Nanobody substitutions against a RelE/ParE family toxin

Our target is a type II toxin-antitoxin system RelE/ParE family toxin from Pedobacter.

Target sequence: MPLTIVWTETAKETYIYVLDYLDEFWGKKHVNNFIKKTDKVFKLVASNPQMFHNIYENDSVRKGLLHKNCAFLYRISEENIELLAFWDTRQEPFL

Starting nanobody, numbered sequentially along the chain: QVQLQESGGGLVQAGGSLRLSCAASGRTSSIKAMGWFRQAPGKEREFVAAINWSDGSTYDADSVKGRFAISRDNAKNTVYLQMNSLKPEDTAVYYCAAKGNSYLLANTYFYEYWGQGTQVTVSS

Computed backbone of the complex, before any changes:
């Protein structure tokens, strides 16, 4: 049974920031396509929480890719996939 | 800072119609989208319809497409949900919600303000 996707405040804020960037530079069609693609990735992660390898000593947190230049962090629990943050990987070393 | 008040719920026979209203007050200039959600007993809250404030575009859930229509008045502080051809499965508490951006209109997590809900009961 797939886990439930839940959003932290930081995840909401950073996701909106990515959408604002896409809207400003590529327009609403790109935003809509990005949302559709990320919804598909979220469904896959909800059904297969370990599809992305963890990169931290804390095994519950993993880094996934939504786009070649957009990454996100999530935490696995017994019932939930908790989305933690989203960012553009080209702008700076994050981790 | 934004308050939402639903009205217009009630008991109606299958095939009938109802019109829900949601009045917004407070810092209403910050609203960029409004929507309707519903929750039946023991179910998750689900998207019904939403309207983008800037261009007036509307979005409907597949389960209500062709039967329900969201609209707003000229004052832009009130939204309506016209519900036609009602079915018993439309029975739920209907919630009005509002948000400060026009993205992710069907996603409950991205709505900042919520009304208290109004009960709609459709008898067979």
């Amino acid at each position: 049974m797939p886990l439930t996707i839940v959003w932290t405040e930081t995840a909401k804020e950073t996701y909106i920031y990515v959408l604002d960037y896409l809207d400003e530079f590529w327009g609403k069609k790109h935003v809509n396509n990005f949302i559709k693609k990320t919804d598909k990735v979220f469904k896959l992660v909800a059904s297969n929480p370990q599809m992305f390898h963890n990169i931290y000593e804390n095994d519950s947190v993993r880094k996934g890719l939504l786009h070649k230049n957009c990454a996100f962090l999530y935490r696995i629990s017994e019932e939930n996939i908790e989305l933690l943050a989203f960012w553009d990987t080209r702008q700076e070393p994050f981790l | 800072q934004v308050q939402l008040q639903e009205s217009g719920g009630g008991l109606v026979q299958a095939g009938g119609s109802l019109r829900l209203s949601c009045a917004a007050s407070g810092r209403t200039s910050s609203i960029k989208a409004m929507g309707w959600f519903r929750q039946a007993p023991g179910k998750e809250r689900e998207f019904v319809a939403a309207i983008n404030w800037s261009d007036g575009s509307t979005y409907d859930a597949d389960s209500v497409k062709g039967r329900f229509a969201i609209s707003r008045d000229n004052a832009k502080n009130t939204v309506y949900l016209q519900m036609n051809s009602l079915k018993p499965e439309d029975t739920a508490v209907y919630y009005c919600a509002a948000k400060g951006n026009s993205y992710l209109l069907a996603n409950t997590y991205f709505y900042e303000y919520w009304g208290q809900g109004t009960q709609v009961t459709v008898s067979s």

Every structure and every judgement about binding here comes from prediction, and nothing has been measured.

We begin with F110R, in the nanobody's CDR3, and predicted affinity is lower. Phe110 lies against the target's Trp7, Lys12, Tyr15 and Ile16, whereas the arginine variant cannot be placed reliably. A charged group probably suits this largely nonpolar patch poorly, and we keep phenylalanine.

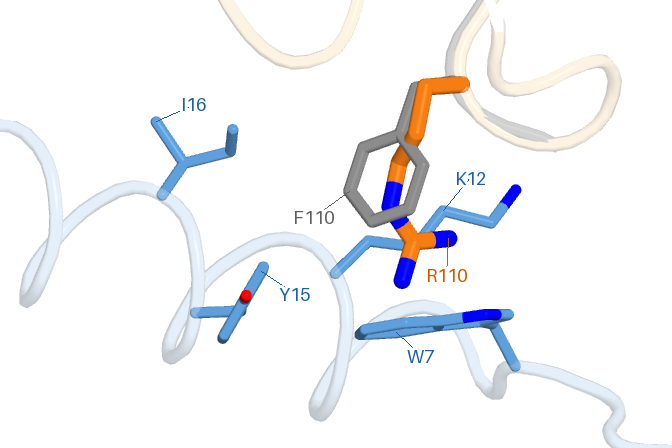
F110R is overlaid on the earlier pose, with the old side chain gray, the new one orange, and target residues Trp7, Lys12, Tyr15 and Ile16 blue. Throughout, dashed lines are the polar contacts of just the one model drawn; the text goes by what most predictions agree on, which may be fewer bonds.

Next is K99L, also in CDR3, which is predicted to stabilize the complex. Neither side chain touches the target consistently, but the binder's Asn101 now meets Ile16, its Tyr103 meets Lys28, and its Tyr109 hydrogen-bonds to the backbone of Ile5. The effect looks indirect, perhaps through the way the loop sits. This becomes our working design.

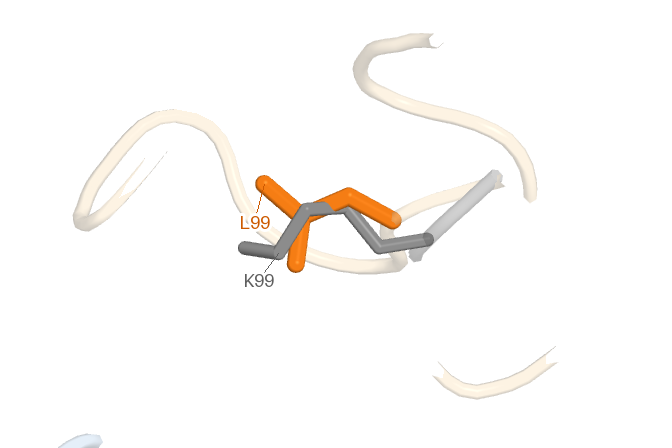
K99L is shown with no target residue near enough to draw.

With G100S and N101L together in CDR3, predicted affinity is about the same. Position 100 stays clear of the target, and leucine takes over asparagine's contact with the target's Ile16. The binder's Tyr103 loses some contact with Asp20 and its hydrogen bond to Asp23. Neither substitution is kept.

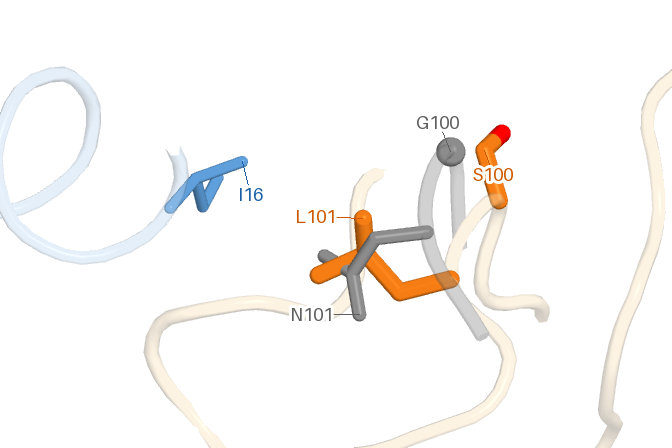
G100S and N101L appear beside the target's Ile16.

Now we pair N101L with N52E, in CDR2, and the modelled interface improves. Asn52 had no lasting contact, but glutamate forms a salt bridge with the target's Lys28, which also hydrogen-bonds to the backbone of the binder's Ser102. Leu101 and Tyr103 behave as in the previous variant. That comparison points toward the new charge pair, although it does not strictly isolate it. Both substitutions join the working design.

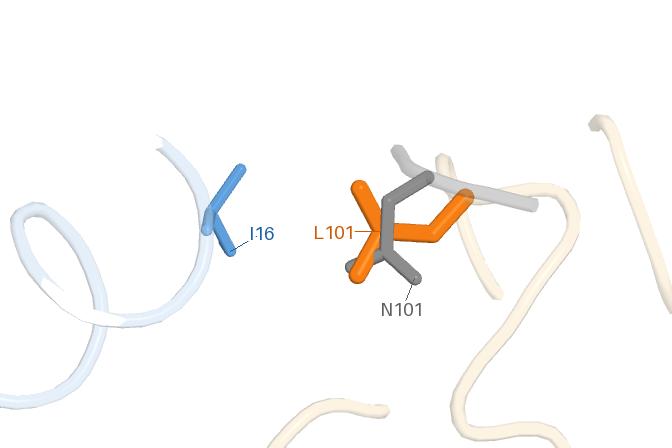
N101L is shown next to the target's Ile16.

F110L makes the nanobody much less likely to bind, by the model. The ring's contacts with the target's Trp7, Lys12, Tyr15 and Ile16 give way to an uncertain pose. Leucine is hydrophobic too, so this site appears to need the breadth and flatness of an aromatic ring. Phe110 stays.

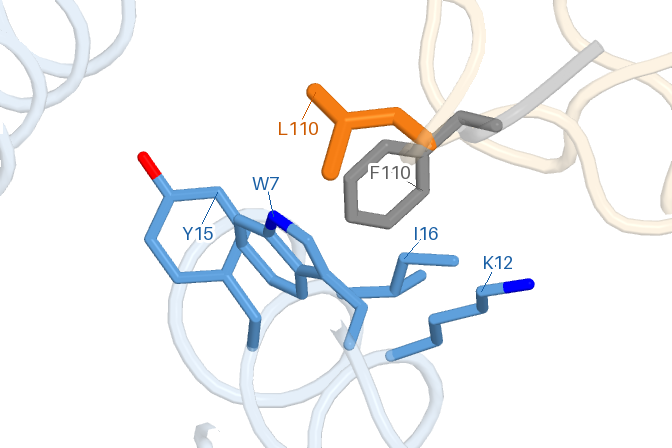
F110L is shown among target residues Trp7, Lys12, Tyr15 and Ile16.

For E52R with the CDR3 substitution A106K, predicted affinity is far lower, and no dependable pose emerges. Arginine replaces the salt-bridge partner of the target's Lys28 with a like charge, so repulsion is plausible. But lysine also adds bulk and charge where Ala106 had no regular contact, and we cannot separate the two. We drop both.

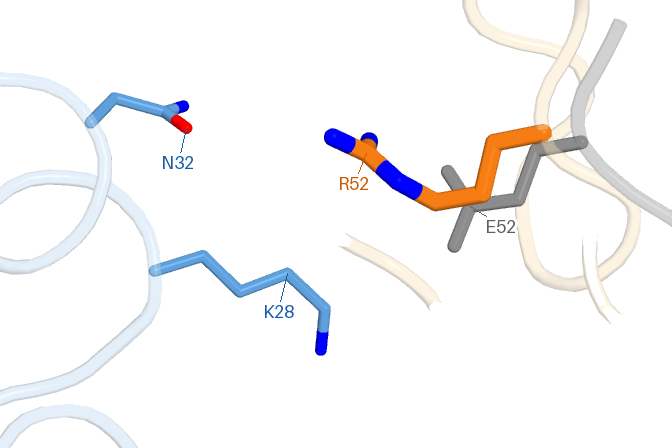
E52R is shown near the target's Lys28 and Asn32.

L104M and Y109H, both in CDR3, leave the modelled interface about as good as before. Methionine covers the same target residues as leucine: Tyr15, Leu19 and Ile35. Histidine loses tyrosine's contacts with Ile5 and Val6, but retains Trp7 and the backbone hydrogen bond to Lys12. Both replacements seem tolerable, and neither is adopted.

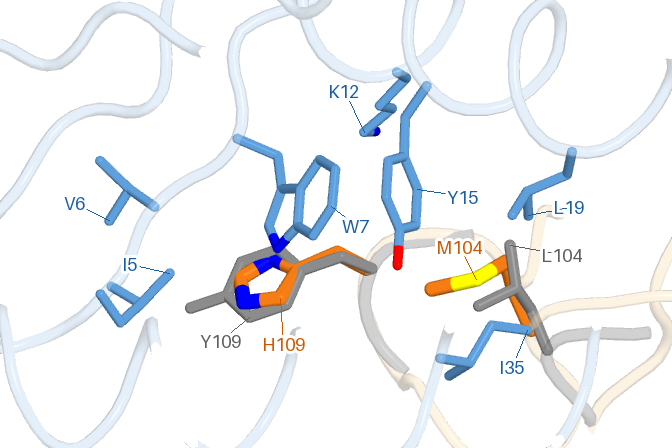
L104M and Y109H are shown with target residues including Trp7, Lys12, Tyr15, Leu19 and Ile35.

Y103N is predicted to destabilize the complex severely. Tyr103 does two jobs, resting against the target's Leu19 and Val31 while hydrogen-bonding to Asp20. With asparagine, the model finds no convincing arrangement. Asparagine can form hydrogen bonds, but presumably lacks the reach and nonpolar surface to do both jobs. We retain tyrosine.

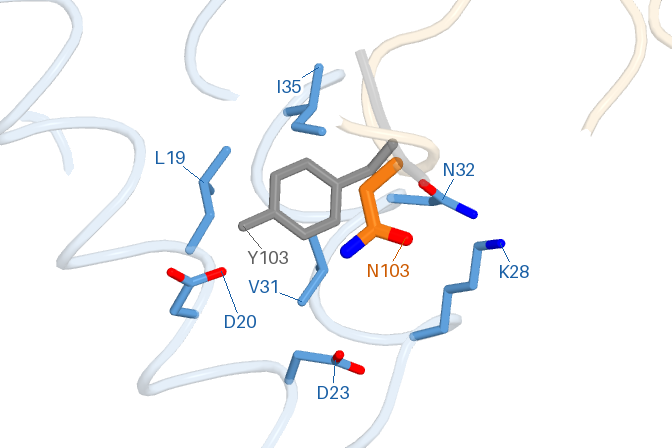
Y103N is overlaid on the earlier pose, near target residues including Leu19, Asp20, Asp23 and Val31.

Combining L104R with F110M gives a variant far less likely to bind, by the model, and its placement is unresolved. Arginine brings charge to a position that faced the target's Tyr15, Leu19 and Ile35, while methionine removes the ring beside Trp7. Either could be responsible, and the working design stands.

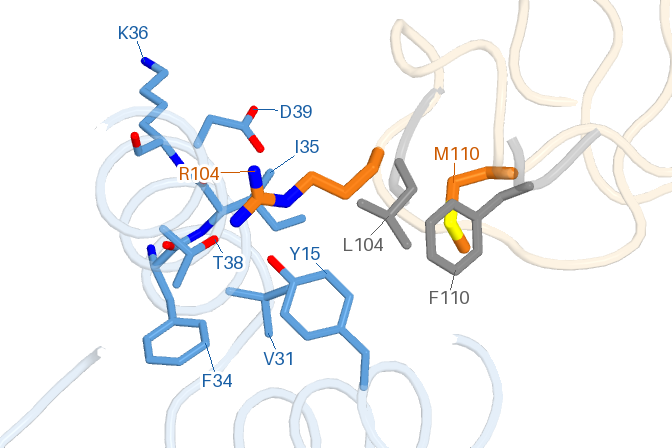
L104R and F110M are overlaid on the earlier pose, with target residues including Tyr15, Val31, Ile35 and Asp39.

With Y109L alone, predicted affinity is essentially unchanged. Leucine gives up the contacts with the target's Ile5 and Val6, yet keeps Trp7 and the backbone hydrogen bond to Lys12. Those lost contacts apparently contribute little. Without a gain, we stay with tyrosine.

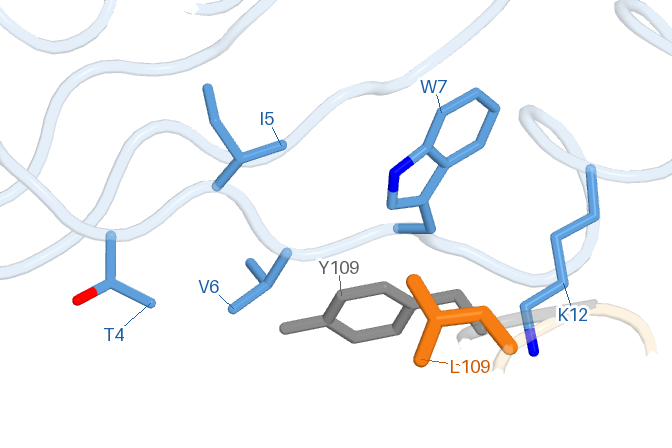
Y109L is shown with target residues including Ile5, Val6, Trp7 and Lys12.

Then come L101I and T108D in CDR3, and predicted affinity is higher. Isoleucine only grazes the target's Ile16, and position 108 has no stable contact before or after. Instead, the pose shifts. The binder's Tyr59, in CDR2, now lies against Lys36 and hydrogen-bonds to Asp39, while its Ser102 trades a backbone hydrogen bond to Lys28 for a side-chain one. The Glu52 salt bridge is lost, as is the contact of the binder's Leu104 with Tyr15. The benefit seems to lie in the new seating, and we carry both substitutions forward.

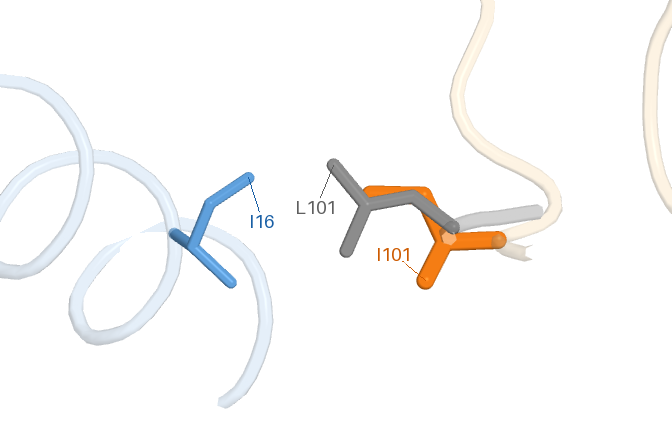
L101I is shown beside the target's Ile16.

With Y59M and Y103F, the modelled interface deteriorates sharply. Methionine loses the contacts that Tyr59 made with the target's Lys36 and Asp39. Phe103 remains against Leu19 and Val31, but loses Ile35 and has no hydroxyl to offer Asp20. Each substitution removes a hydrogen bond to an aspartate, so the cost cannot be assigned to either. Both tyrosines stay.

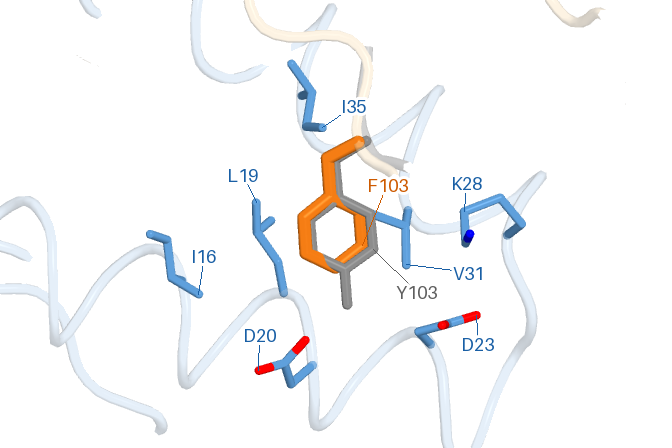
Y103F is shown among target residues including Leu19, Asp20, Asp23, Val31 and Ile35.

I101L restores leucine while leaving Asp108 in place, and predicted affinity falls a long way. Leucine makes fuller contact with the target's Ile16, but the pose shifts again. The binder's Glu52 regains its salt bridge and its Leu104 returns to Tyr15 and Leu19, while its Tyr59 leaves Lys36 and Asp39. This isolates the value of Ile101 in this background. Its branching near the backbone may shape the loop, which would matter more than touching Ile16. We keep it.

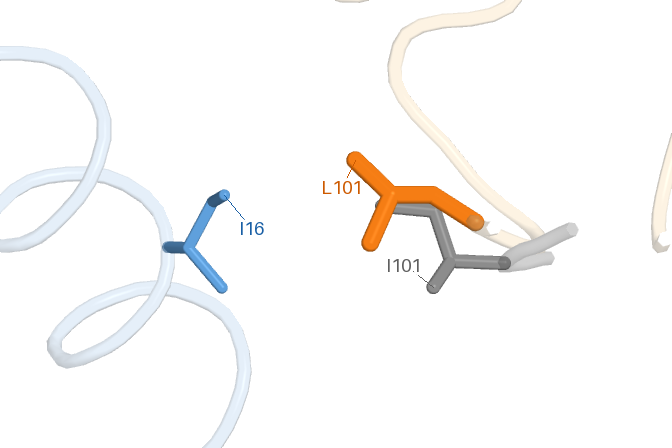
I101L is shown next to the target's Ile16.

A106L with Y109R is predicted to destabilize the complex greatly. Ala106 brushed the target's Asp39, whereas leucine finds no consistent partner. Arg109 preserves the Trp7 contact and the backbone hydrogen bond to Lys12. Again the pose moves, restoring the Glu52 salt bridge and detaching the binder's Tyr59. Extra bulk at 106 might disturb the seating, but the pair leaves that open. Neither is kept.

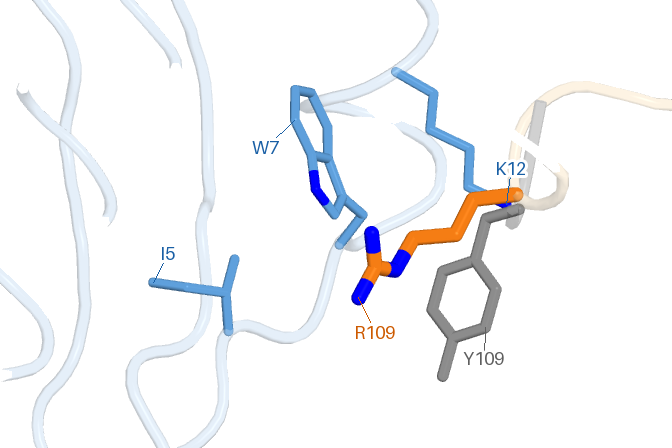
Y109R is shown with the target's Ile5, Trp7 and Lys12.

L105Y and Y109V, in CDR3, leave the nanobody about as likely to bind, by the model. Leu105 touched the target's Ile35, while tyrosine only skims Lys28. Val109 holds on to Trp7 and Lys12. The binder's Tyr59 loses Lys36 and Asp39 here too, but its Leu104 picks up Tyr15, Leu19 and Ile35, possibly compensating. Losing the Tyr59 contacts therefore does not always predict a penalty. The working design is unchanged.

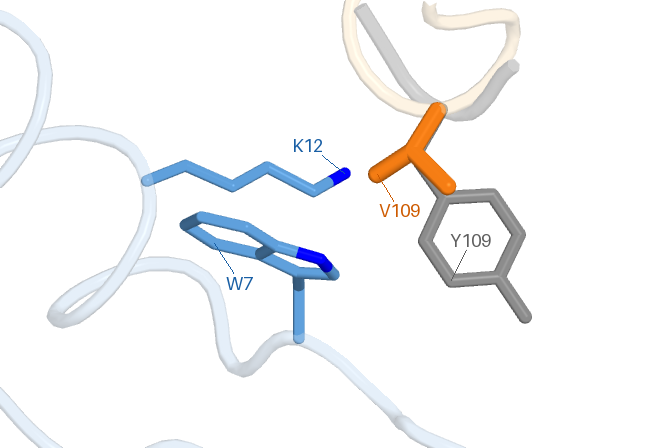
Y109V is shown beside the target's Trp7 and Lys12.

For N107R, in CDR3, predicted affinity is lower. Asparagine lay against the target's Trp7, and arginine exchanges that for a salt bridge with Asp39. The binder's Ser102 also loses its hydrogen bond to Lys28. An exposed charge pair has to compete with water, and this one apparently fails to repay what is lost. Asn107 remains.

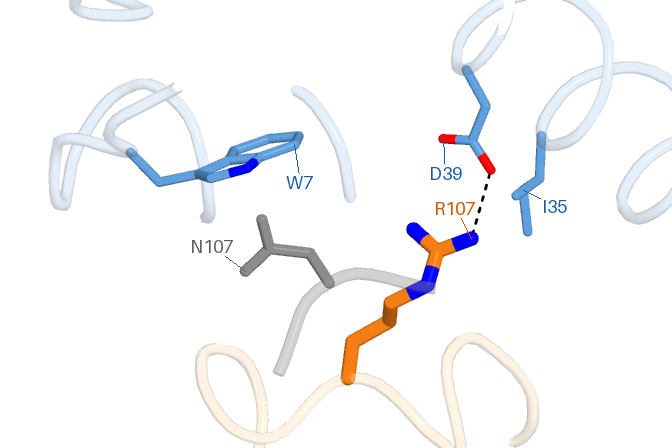
N107R is shown with the target's Trp7, Ile35 and Asp39.

Y103W together with L104H is much less likely to bind, by the model, which cannot settle on a pose. Tryptophan is larger than tyrosine and lacks the hydroxyl that reached the target's Asp20. Histidine introduces a polar ring where Leu104 lay against Asn32 and hydrogen-bonded to it through the backbone. Either may fit poorly, and we discard both.

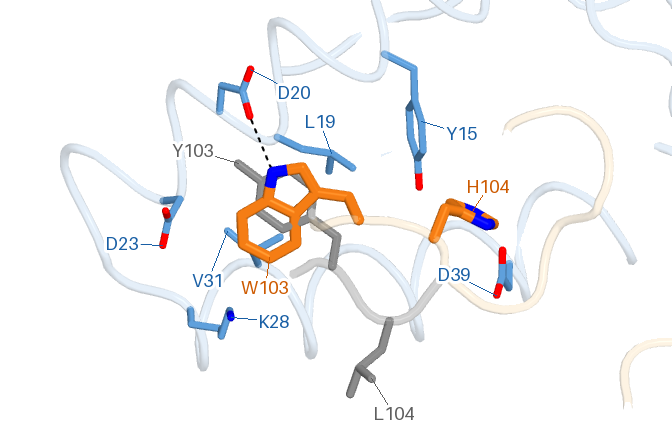
Y103W and L104H are shown with target residues including Tyr15, Leu19, Asp20, Asp23 and Val31.

With L105F and A106S, the modelled interface improves. Where leucine reached only the target's Ile35, phenylalanine spans Tyr15, Leu19 and Ile35. Serine turns alanine's glancing contact with Asp39 into a hydrogen bond. Elsewhere in the binder, Glu52 meets Lys28 and Tyr103 hydrogen-bonds to Asp23, though Ser102 loses its hydrogen bond to Lys28. A broader nonpolar ring and a small hydroxyl each suit their surroundings, so both may contribute. The pair enters the working design.

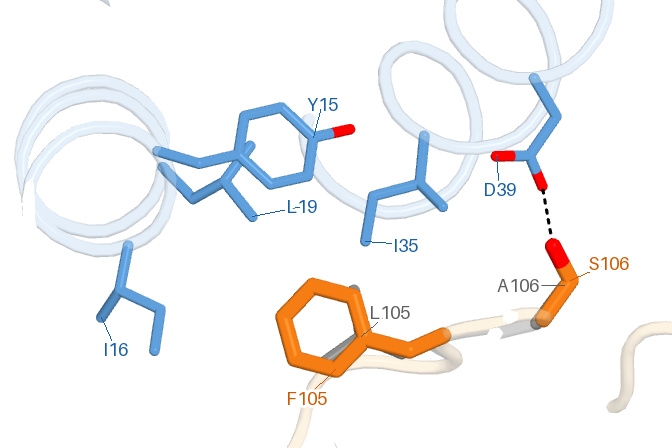
L105F and A106S are shown with the target's Tyr15, Ile16, Leu19, Ile35 and Asp39.

Y103I with Y109H brings a steep drop in predicted affinity. Ile103 keeps the target's Leu19 and Ile35, but loses Val31 and the hydrogen bonds to Asp20 and Asp23. His109 retains only Lys12, where tyrosine had also reached Trp7 and Thr8 and hydrogen-bonded to Glu9. The binder's Phe110 loses Tyr15 as well. Earlier variants make position 103 the likelier cause, although Tyr109 has different contacts by now. We keep neither.

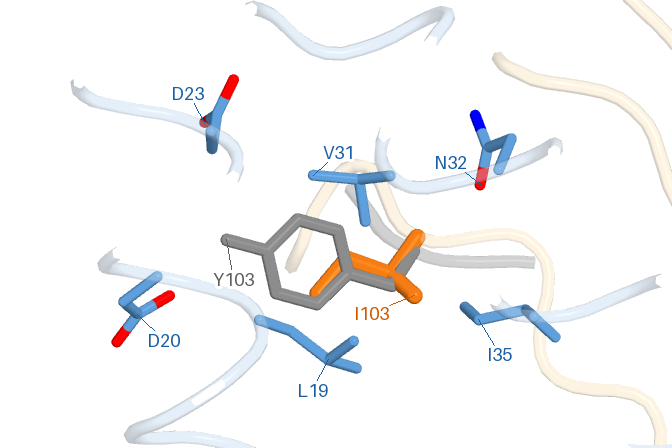
Y103I is shown among target residues including Leu19, Asp20, Asp23, Val31 and Ile35.

The best design overall is thus the one reached with L105F and A106S. Relative to the start, it carries N52E, K99L, N101I, L105F, A106S and T108D. Its modelled interface is confident, and it is far more likely to bind than the starting nanobody, by the model.

Final sequence: QVQLQESGGGLVQAGGSLRLSCAASGRTSSIKAMGWFRQAPGKEREFVAAIEWSDGSTYDADSVKGRFAISRDNAKNTVYLQMNSLKPEDTAVYYCAALGISYLFSNDYFYEYWGQGTQVTVSS

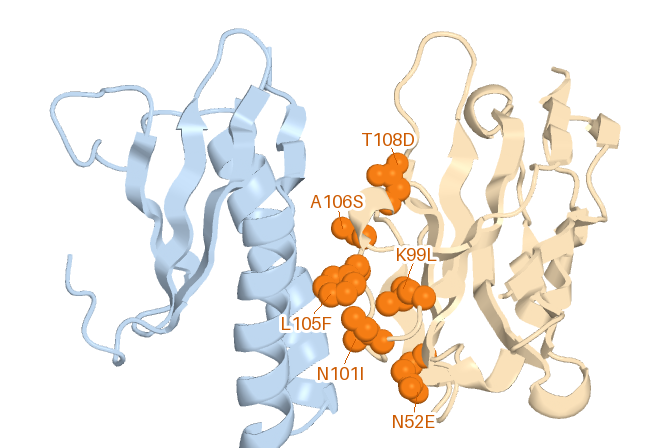
The final complex shows the target in pale blue and the nanobody in pale orange, with side chains that differ from the start as orange spheres.

So what does this target want? The predictions favor aromatic CDR3 side chains across its nonpolar surface. The binder's Phe110 covers Trp7, Lys12, Tyr15 and Ile16, and its Phe105 covers Tyr15, Leu19 and Ile35. Its Tyr103 combines a ring against Leu19, Val31 and Ile35 with a hydroxyl for Asp20 and Asp23.

Around these, the favored design supplies polar partners: the binder's Glu52 and Ser54 for the target's Lys28, and its Tyr59 and Ser106 for Asp39. Backbone hydrogen bonds join its Leu104 to Asn32 and its Thr58 to Lys36. Leu99 and Ile101 seem to help indirectly, through the loop and the pose, while the contribution of Asp108 is unresolved. Position 109 is comparatively tolerant, at least in the earlier designs.

The predictions argue against replacing Phe110 or Tyr103, against returning position 101 to leucine, and against arginine at 107. Positive charges at 52, 104 and 106 are also suspect, though each appears only in a paired substitution. An added contact is favored only when the rest of the modelled interface can accommodate it.